The surface this nanobody covered on a glutathione-dependent peroxiredoxin was built mostly from loops, with short stretches of strand, and it mixed hydrophobic side chains with charged ones.

The target sequence was: MVIKVGEKIPSSNFKVLKGETPITISSEELFSNKKTVLFSVPGAFTPKSTNDQVPSYLKKADEIFSLGIEKIYCVSVNDSFVMDAWSKHCKVNGKILMLADGHCEFFTNIGLEMDCTRFTLGYRCERFSMIIDDDIVKSLNVEEPGGPVDISSAKVIVEQLKNENSRK

The starting nanobody was: QVQLVESGGGLVQPRGSLRLSCAASGFTDDILVMSWYRQAPGKEREMVSTIRSDNGRINYSDSVKGRFTISRDNAKNTVYLHMNSLKPEDTAVYYCNAWNFGDSPWGQGTQVTVSS

Computed backbone of the complex, before any changes:
Amino acid sequence: MVIKVGEKIPSSNFKVLKGETPITISSEELFSNKKTVLFSVPGAFTPKSTNDQVPSYLKKADEIFSLGIEKIYCVSVNDSFVMDAWSKHCKVNGKILMLADGHCEFFTNIGLEMDCTRFTLGYRCERFSMIIDDDIVKSLNVEEPGGPVDISSAKVIVEQLKNENSRK
Amino acid sequence: QVQLVESGGGLVQPRGSLRLSCAASGFTDDILVMSWYRQAPGKEREMVSTIRSDNGRINYSDSVKGRFTISRDNAKNTVYLHMNSLKPEDTAVYYCNAWNFGDSPWGQGTQVTVSS
Repeated sequence: MVIKVGEKIPSSNFKVLKGETPITISSEELFSNKKTVLFSVPGAFTPKSTNDQVPSYLKKADEIFSLGIEKIYCVSVNDSFVMDAWSKHCKVNGKILMLADGHCEFFTNIGLEMDCTRFTLGYRCERFSMIIDDDIVKSLNVEEPGGPVDISSAKVIVEQLKNENSRK
Repeated sequence: QVQLVESGGGLVQPRGSLRLSCAASGFTDDILVMSWYRQAPGKEREMVSTIRSDNGRINYSDSVKGRFTISRDNAKNTVYLHMNSLKPEDTAVYYCNAWNFGDSPWGQGTQVTVSS
């Protein structure tokens, strides 16, 4: 069942490459006691992810941080070695932390997995973005399967953050 | 070479019905997502319906829910759109799309015109 706005992010572990060493970072470390933006890609190096979605977050990163976001995360099922290489390819330059959900555990626990085993791609994810505040989902934007990058883009996240701030 | 060919469009009266089909060729594997989009004059291309092969999930835009039905024949890589209760607002060129994580080719489209 797909996670809903107002629900708590389930416990998971992710891999990140630090130098040449994969390290484990917990969902608690990533999401507790902070406000963050997370977006997913169905795969590192895939065309829409590389050409549309990641560039949108790079363009808007400083604005997102100015709106109260501590970290921007990009998560995929690719292992941390692939995610690191892709980060360098996209010239992320530290603005986005690339996370590996290599067993598709996080995506499965939130109900946004895709079974692509028939395509020799294993388990993958739908394309989405979230605002997460202290483990709680504040927004969830899931793209139509196979569709263009639209509601999961940084533009929509910025609009949502501004709307939240105007309700104070 | 991957190709998508839409067919079944035409001129139809309000509250009429049409059945569109789209044949995908040149794919070596099954297609994960098949979908219908449409583009009316002066508007952007918009999603009408999608169908996933991994879990069978079907999505419809709000504007067509209850009136349109998507289906697919995975063995033939063919997707259908059964359109009922057609309205003038449904007038558009209808495109199918196929997606397997790479490029998402479009067909040439088929014109649907709902007369007033």

Numbering ran sequentially along each chain, without an antibody scheme. Every structure and binding effect here was computed, and experiments would be needed to confirm them.

At the outset, the binder's CDR1 lay against target Met114, Arg118, Phe119 and Pro145. CDR2 made largely polar contacts, including salt bridges to target Glu126, while CDR3 reached from Phe119 and Leu121 across to Gly146. This design served as the current lead, to which a script applied substitutions.

The first candidate was Asp29Ser + Phe101Pro, and its predicted affinity stayed about level with the current lead. In CDR3, Phe101 had rested against target Pro42, Cys116, Leu121 and Arg124; the smaller proline sat on Phe119 and Leu121 as the binder shifted position. Ser29 in CDR1 gave up a faint touch on Phe119. The contacts were reshuffled without evident profit, and neither substitution was kept.

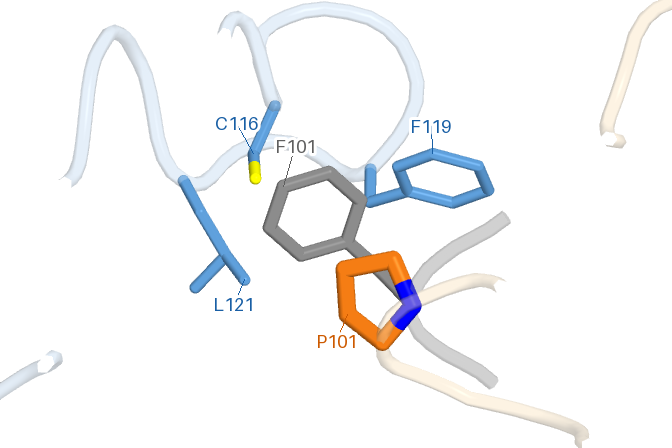
Phe101Pro near target Cys116, Phe119 and Leu121, with the old binder laid onto the new pose, the old side chain gray, the new one orange and target residues blue. These views use one predicted model apiece and draw its polar contacts as dashes; the discussion ignores those that don't recur across predictions.

With Leu32Thr + Arg52Glu, modeling suggested that the binder lost a great deal of affinity, and it could not be placed reliably. Leu32 in CDR1 had covered target Met114 and Phe119. Arg52 in CDR2 had formed a salt bridge with Glu126, so glutamate there would set like charges together. Either charge repulsion or lost hydrophobic cover could have been responsible.

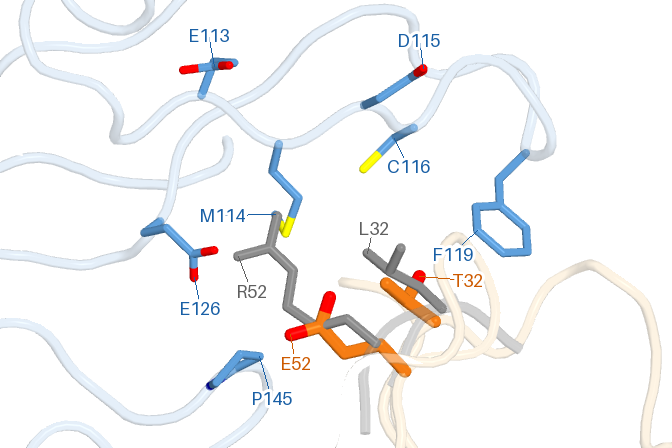
Leu32Thr + Arg52Glu, with target residues including Met114, Phe119 and Glu126.

When introduced into CDR2, Asp54Asn + Asn55Thr had little effect on predicted binding, and the current lead stood. Asn54 preserved the hydrogen bond to the backbone of target Asp115, suggesting that this bond did not need a negative charge. Position 55 made no lasting contact in either form.

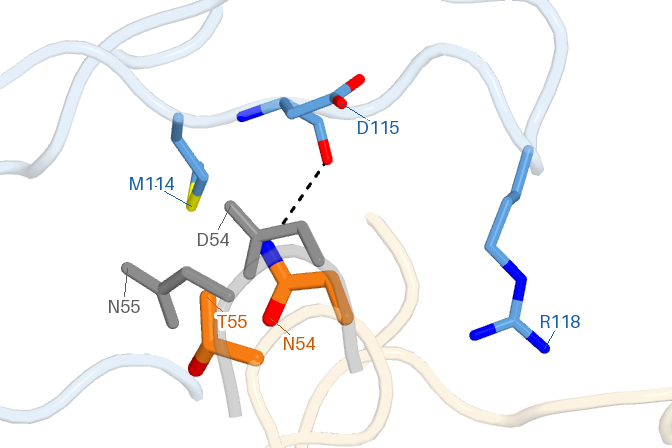
Asp54Asn + Asn55Thr beside target Met114, Asp115 and Arg118.

Under Asp29Asn + Asp103Ala, computed binding was essentially unaffected. Position 29 only grazed target Phe119, and position 103 in CDR3 only grazed Pro47, both before and after. These peripheral charges seemed dispensable, but the pair was not adopted.

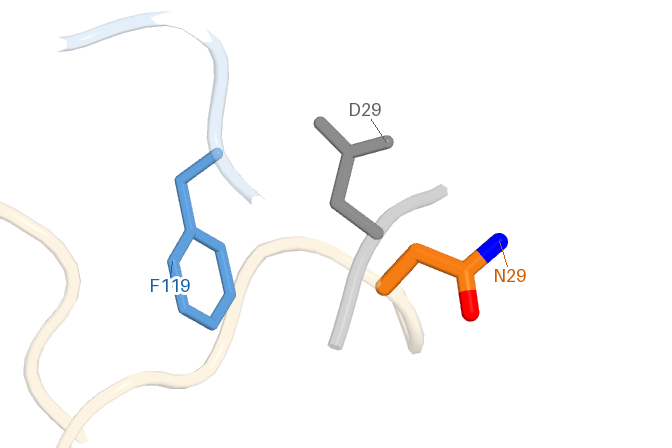
Asp29Asn beside target Phe119.

For Val33Ala + Ser53Thr, predicted affinity fell below that of the current lead. Alanine in CDR1 still met target Pro145, and threonine in CDR2 kept the hydrogen bond to Arg118. Alanine may have covered the proline ring less fully than valine, though the contacts themselves did not explain the decline.

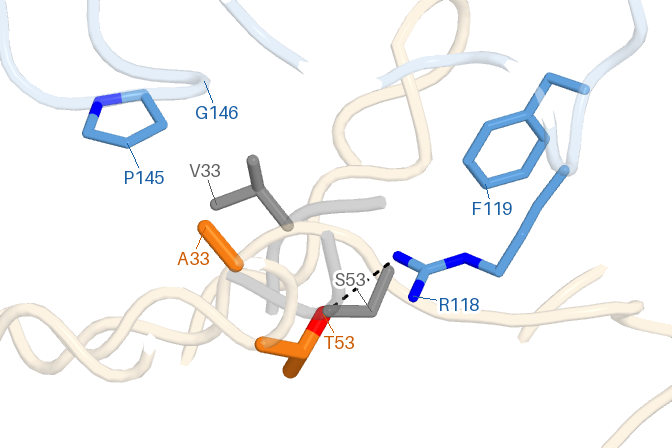
Val33Ala + Ser53Thr near target Arg118, Phe119 and Pro145.

Next came Leu32Gly + Thr50His, where modeling suggested a severe loss of affinity and yielded no trustworthy arrangement of the complex. Glycine removed the side chain that had lain on target Met114 and Phe119. Histidine added bulk in CDR2, where Thr50 had skimmed Glu144 and Pro145. Both replacements of Leu32 had now accompanied large losses, which hinted at its importance without isolating it.

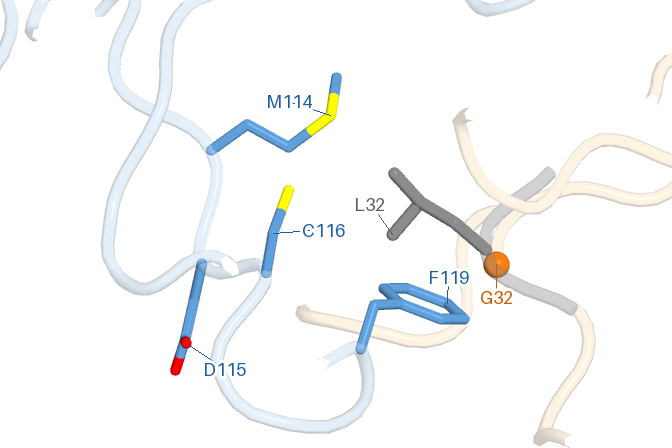
Leu32Gly with target Met114, Asp115, Cys116 and Phe119.

Introducing Phe101Pro + Ser104Asn into CDR3 improved predicted binding, and this candidate became the current lead. Pro101 nestled against target Cys116, Phe119 and Leu121, while position 104 traded a hydrogen bond to Lys48 for one to the Gly146 backbone. Binder Arg57 also reached Val2 and Gly111, and Trp99 reached Pro145. Proline can restrain a loop while offering a compact hydrophobic face, but its earlier appearance had brought no gain, so the combination may have mattered.

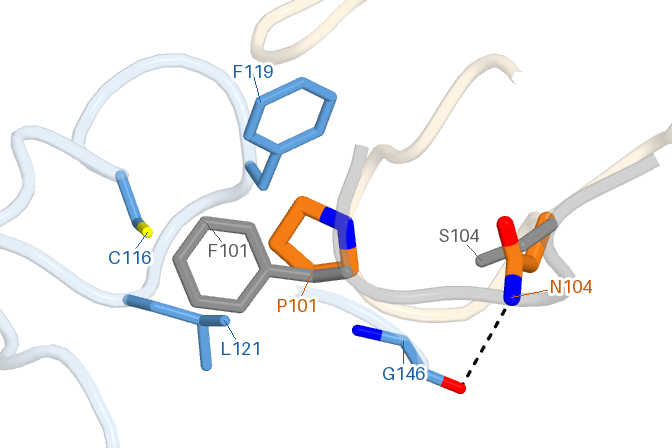
Phe101Pro + Ser104Asn near target Cys116, Phe119, Leu121 and Gly146, with the old binder laid onto the new pose.

Under Asp29Ser + Asp54Gln, modeled binding was better, and both substitutions were carried forward. Ser29 settled against target Phe119. Gln54 kept the backbone hydrogen bond and close contact with Asp115. Elsewhere, binder Arg52 left Glu113 and Met114 and gained a salt bridge to Glu144, which Thr50 now hydrogen-bonded too. Removing an acid next to Asp115 might have helped, but asparagine had done that without benefit, so glutamine's extra reach or the accompanying serine may have contributed.

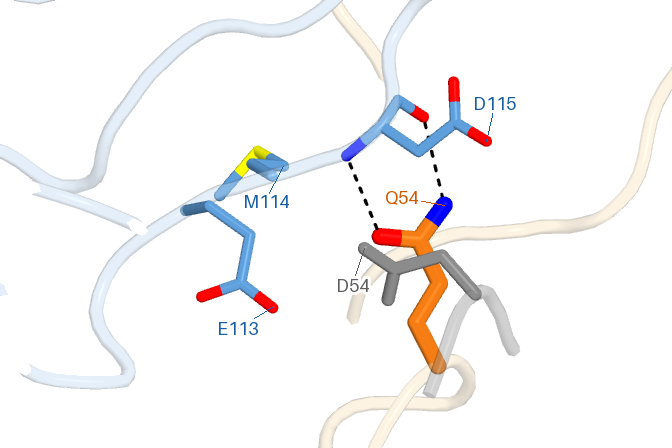
Asp54Gln beside target Glu113, Met114 and Asp115.

After Arg52Tyr + Pro101Phe, predicted affinity was far below the current lead, and the binder's placement was uncertain. Tyrosine could not replace the salt bridges from Arg52 to target Glu126 and Glu144. Phenylalanine also restored a large ring where proline had fitted against Cys116, Phe119 and Leu121. The two effects could not be separated.

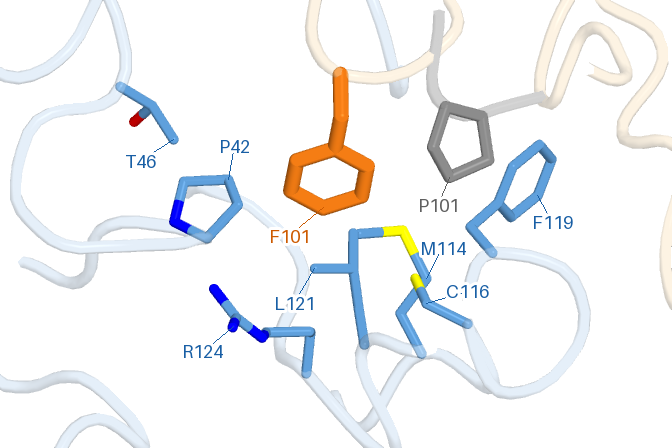
Pro101Phe with target residues including Cys116, Phe119 and Leu121.

With Trp99Tyr + Asn100Ser in CDR3, the models suggested that the binder lost affinity. Tryptophan had spanned target Met114 and Pro145, whereas tyrosine lay on Pro145 and Gly146. Ser100 stayed against Phe119, as asparagine had. The smaller aromatic ring plausibly filled this part of the interface less well.

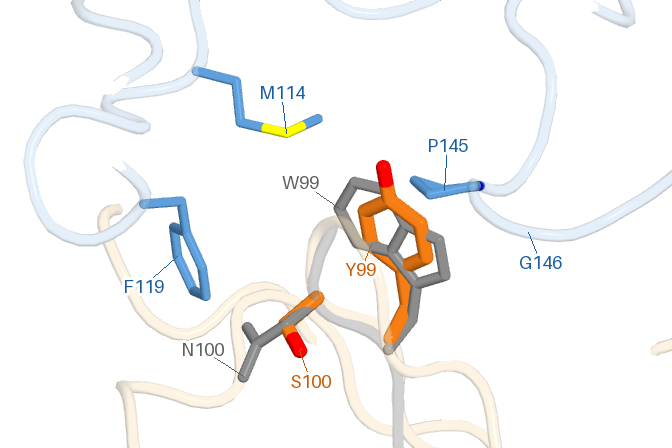
Trp99Tyr + Asn100Ser near target Met114, Phe119, Pro145 and Gly146.

When Val33Ile + Asn104His went into the binder, predicted binding was impaired. Isoleucine retained the contact with target Pro145. Asn104 by now only brushed Gly146, and histidine found no stable partner. Those small differences offered no clear explanation, although both a smaller and a larger residue at position 33 had now appeared in weaker candidates.

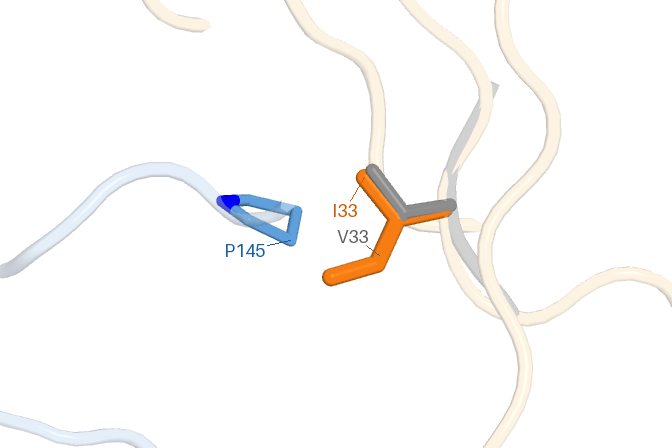
Val33Ile beside target Pro145.

Under Asn55His + Trp99Tyr, computed binding was much worse. Position 55 merely exchanged a glancing touch on target Gly111 for one on Glu113. This time Tyr99 reached Met114 as well as Pro145 and Gly146, so losing the methionine could not be a general explanation for the tyrosine results. The contacts did not account for a drop this large.

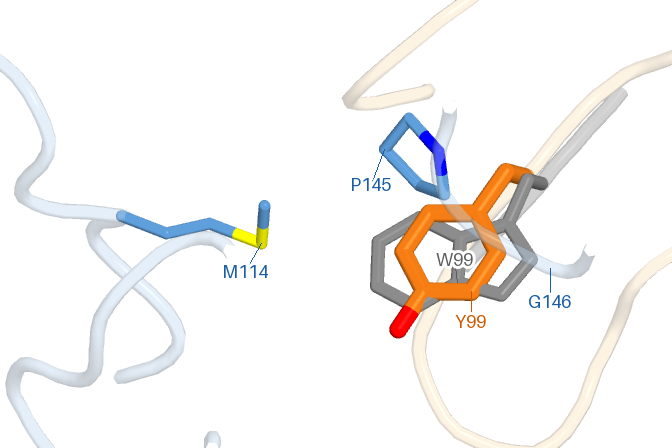
Trp99Tyr near target Met114, Pro145 and Gly146.

For Thr28Val + Gly102Ala, predicted affinity rose, making this the current lead. Position 28 in CDR1 had no persistent target contact in either form, and the new alanine in CDR3 just approached Phe119. Binder Asp30 took over from Ser29 against that ring. Alanine restricts a backbone more than glycine does, so a steadier loop was one possible reason; the direct contacts revealed little.

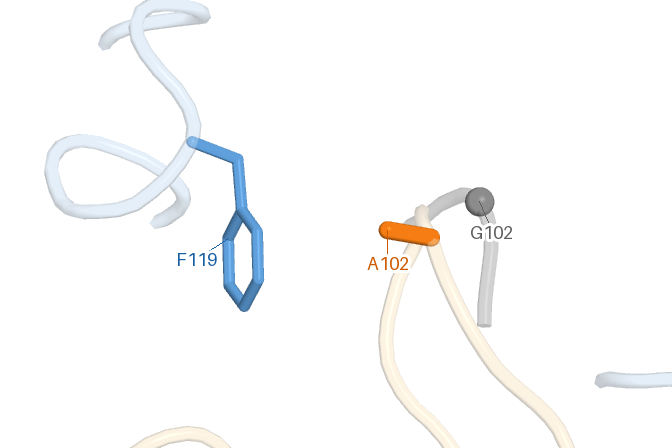
Gly102Ala beside target Phe119.

On making Ser53Thr + Ile58Thr in CDR2, modeling suggested that the binder retained about the same affinity. Neither position held the target before or after, Ser53 having already lost its bond to Arg118. Binder Arg52 added a hydrogen bond to the Glu143 backbone without apparent benefit, and the current lead remained.

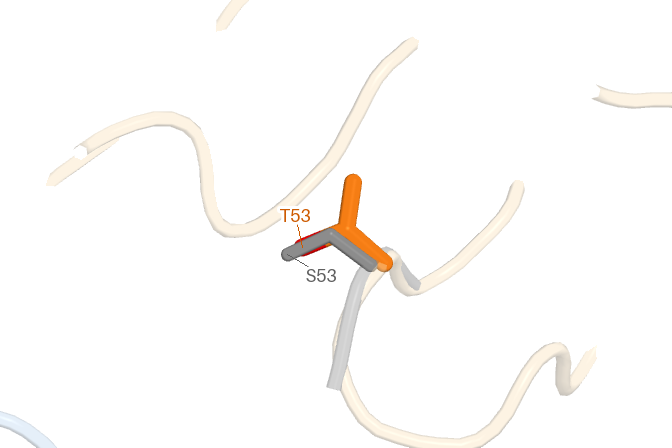
Ser53Thr, with no target residue close enough to be drawn.

Once introduced, Ser29Glu + Asn100Leu weakened predicted binding. Glutamate remained at the fringe of target Arg118 and formed no salt bridge, while leucine lay on Phe119 just as asparagine had. An opposite charge and a hydrophobic partner both looked sensible on paper, yet neither gained a new contact, and the cause of the loss stayed unclear.

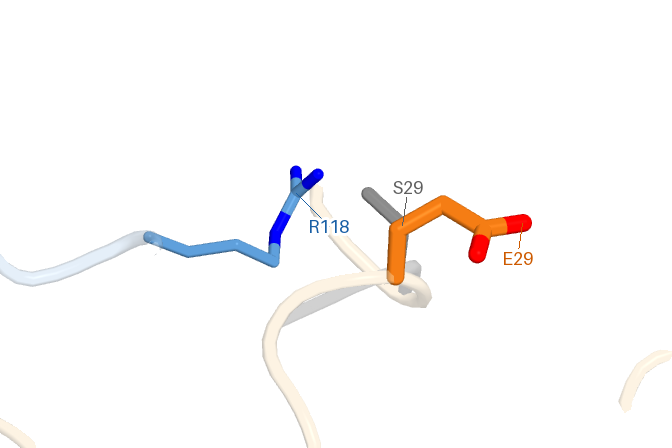
Ser29Glu beside target Arg118.

Under Ser29Asp + Pro101Phe, which restored both starting residues, modeled binding was far worse. Asp29 made a backbone hydrogen bond to target Arg118, and Phe101 spread over Met114, Cys116, Phe119 and Leu121. However, binder Leu32 and Trp99 both lost Met114, suggesting that the large ring had displaced its neighbors. The opposite exchange had been roughly neutral in the starting design, so the effect evidently depended on the substitutions accumulated since.

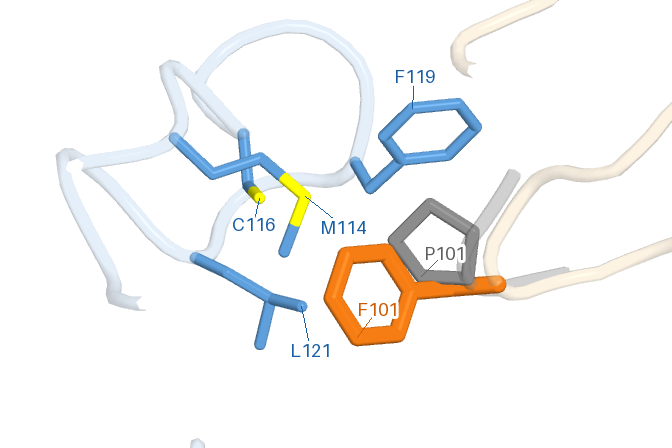
Pro101Phe among target Met114, Cys116, Phe119 and Leu121.

With Gln54His + Ala102Ile, predicted affinity fell steeply from the current lead. His54 turned to target Glu113, abandoning the Asp115 backbone bond that aspartate, asparagine and glutamine had all made. Ile102 pressed more closely on Phe119 than alanine had. The lost bond or the extra bulk in CDR3 could have been to blame.

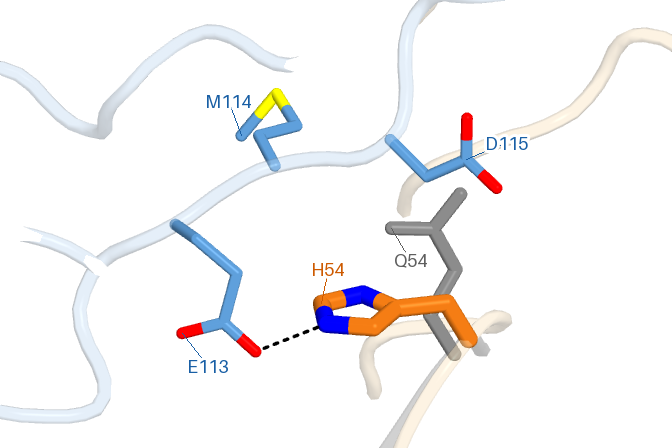
Gln54His near target Glu113, Met114 and Asp115.

For Trp99Leu + Asn100Tyr, modeling suggested a large loss of affinity and gave no dependable binding geometry. Leucine lacked the broad ring that had bridged target Met114 and Pro145, and tyrosine may have been too large for the place Asn100 occupied against Phe119. Every replacement of Trp99 had accompanied a predicted loss, though always alongside another substitution.

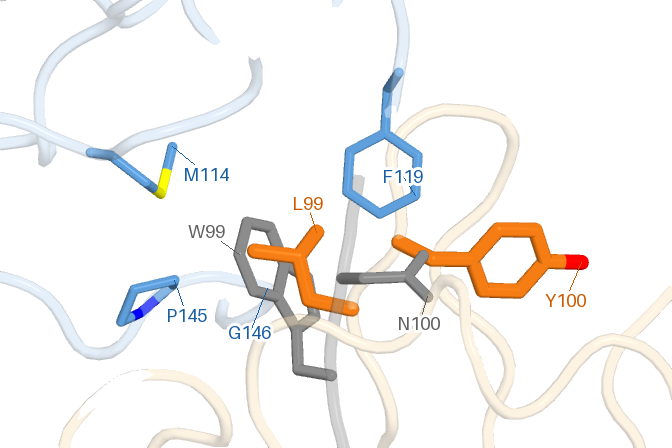
Trp99Leu + Asn100Tyr, with target Met114, Phe119, Pro145 and Gly146.

The best design overall therefore carried Thr28Val + Asp29Ser + Asp54Gln + Phe101Pro + Gly102Ala + Ser104Asn. It was predicted to bind far better than the starting nanobody, with a confidently modeled interface.

Its sequence was: QVQLVESGGGLVQPRGSLRLSCAASGFVSDILVMSWYRQAPGKEREMVSTIRSQNGRINYSDSVKGRFTISRDNAKNTVYLHMNSLKPEDTAVYYCNAWNPADNPWGQGTQVTVSS

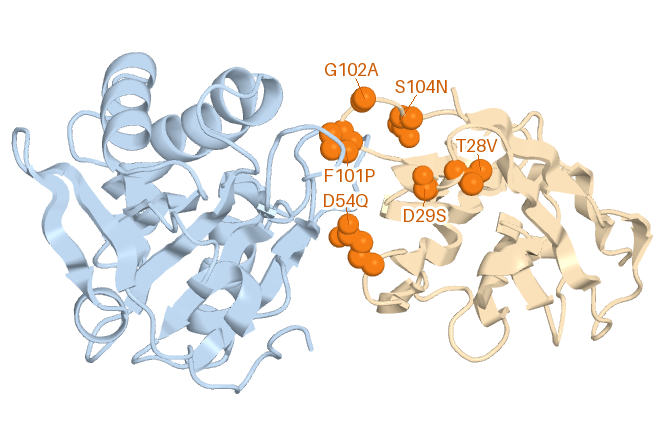
The whole final complex, with the target pale blue, the binder pale orange and side chains that differ from the start as orange spheres.

So what did this target want from a binder? With the caution that substitutions always came in pairs, the predictions favored close hydrophobic cover of target Met114, Phe119, Leu121 and Pro145. On the binder, that meant leucine at 32, valine at 33, a broad tryptophan at 99 and, in the later designs, a compact proline at 101, flanked by asparagine at 100 and alanine at 102.

Around that patch, the predictions favored matched polar partners. Binder Arg52 paired with target Glu126 and Glu144, Arg57 with Glu126, and Asp30 with Arg118. Thr50 and Asn59 hydrogen-bonded to Glu144, and Gln54 to the Asp115 backbone. Arg57, Asp30 and Asn59 were never varied, so their roles rested on the modeled structure alone.

The changes to avoid, by these predictions, were removing the positive charge at 52, shrinking 32 or 99, placing histidine at 54, and adding bulk at 100 to 102 or an acid at 29 once the binder had settled into its later fit. Extra contacts were no guarantee of higher predicted affinity, especially when one side chain gained them at its neighbors' expense.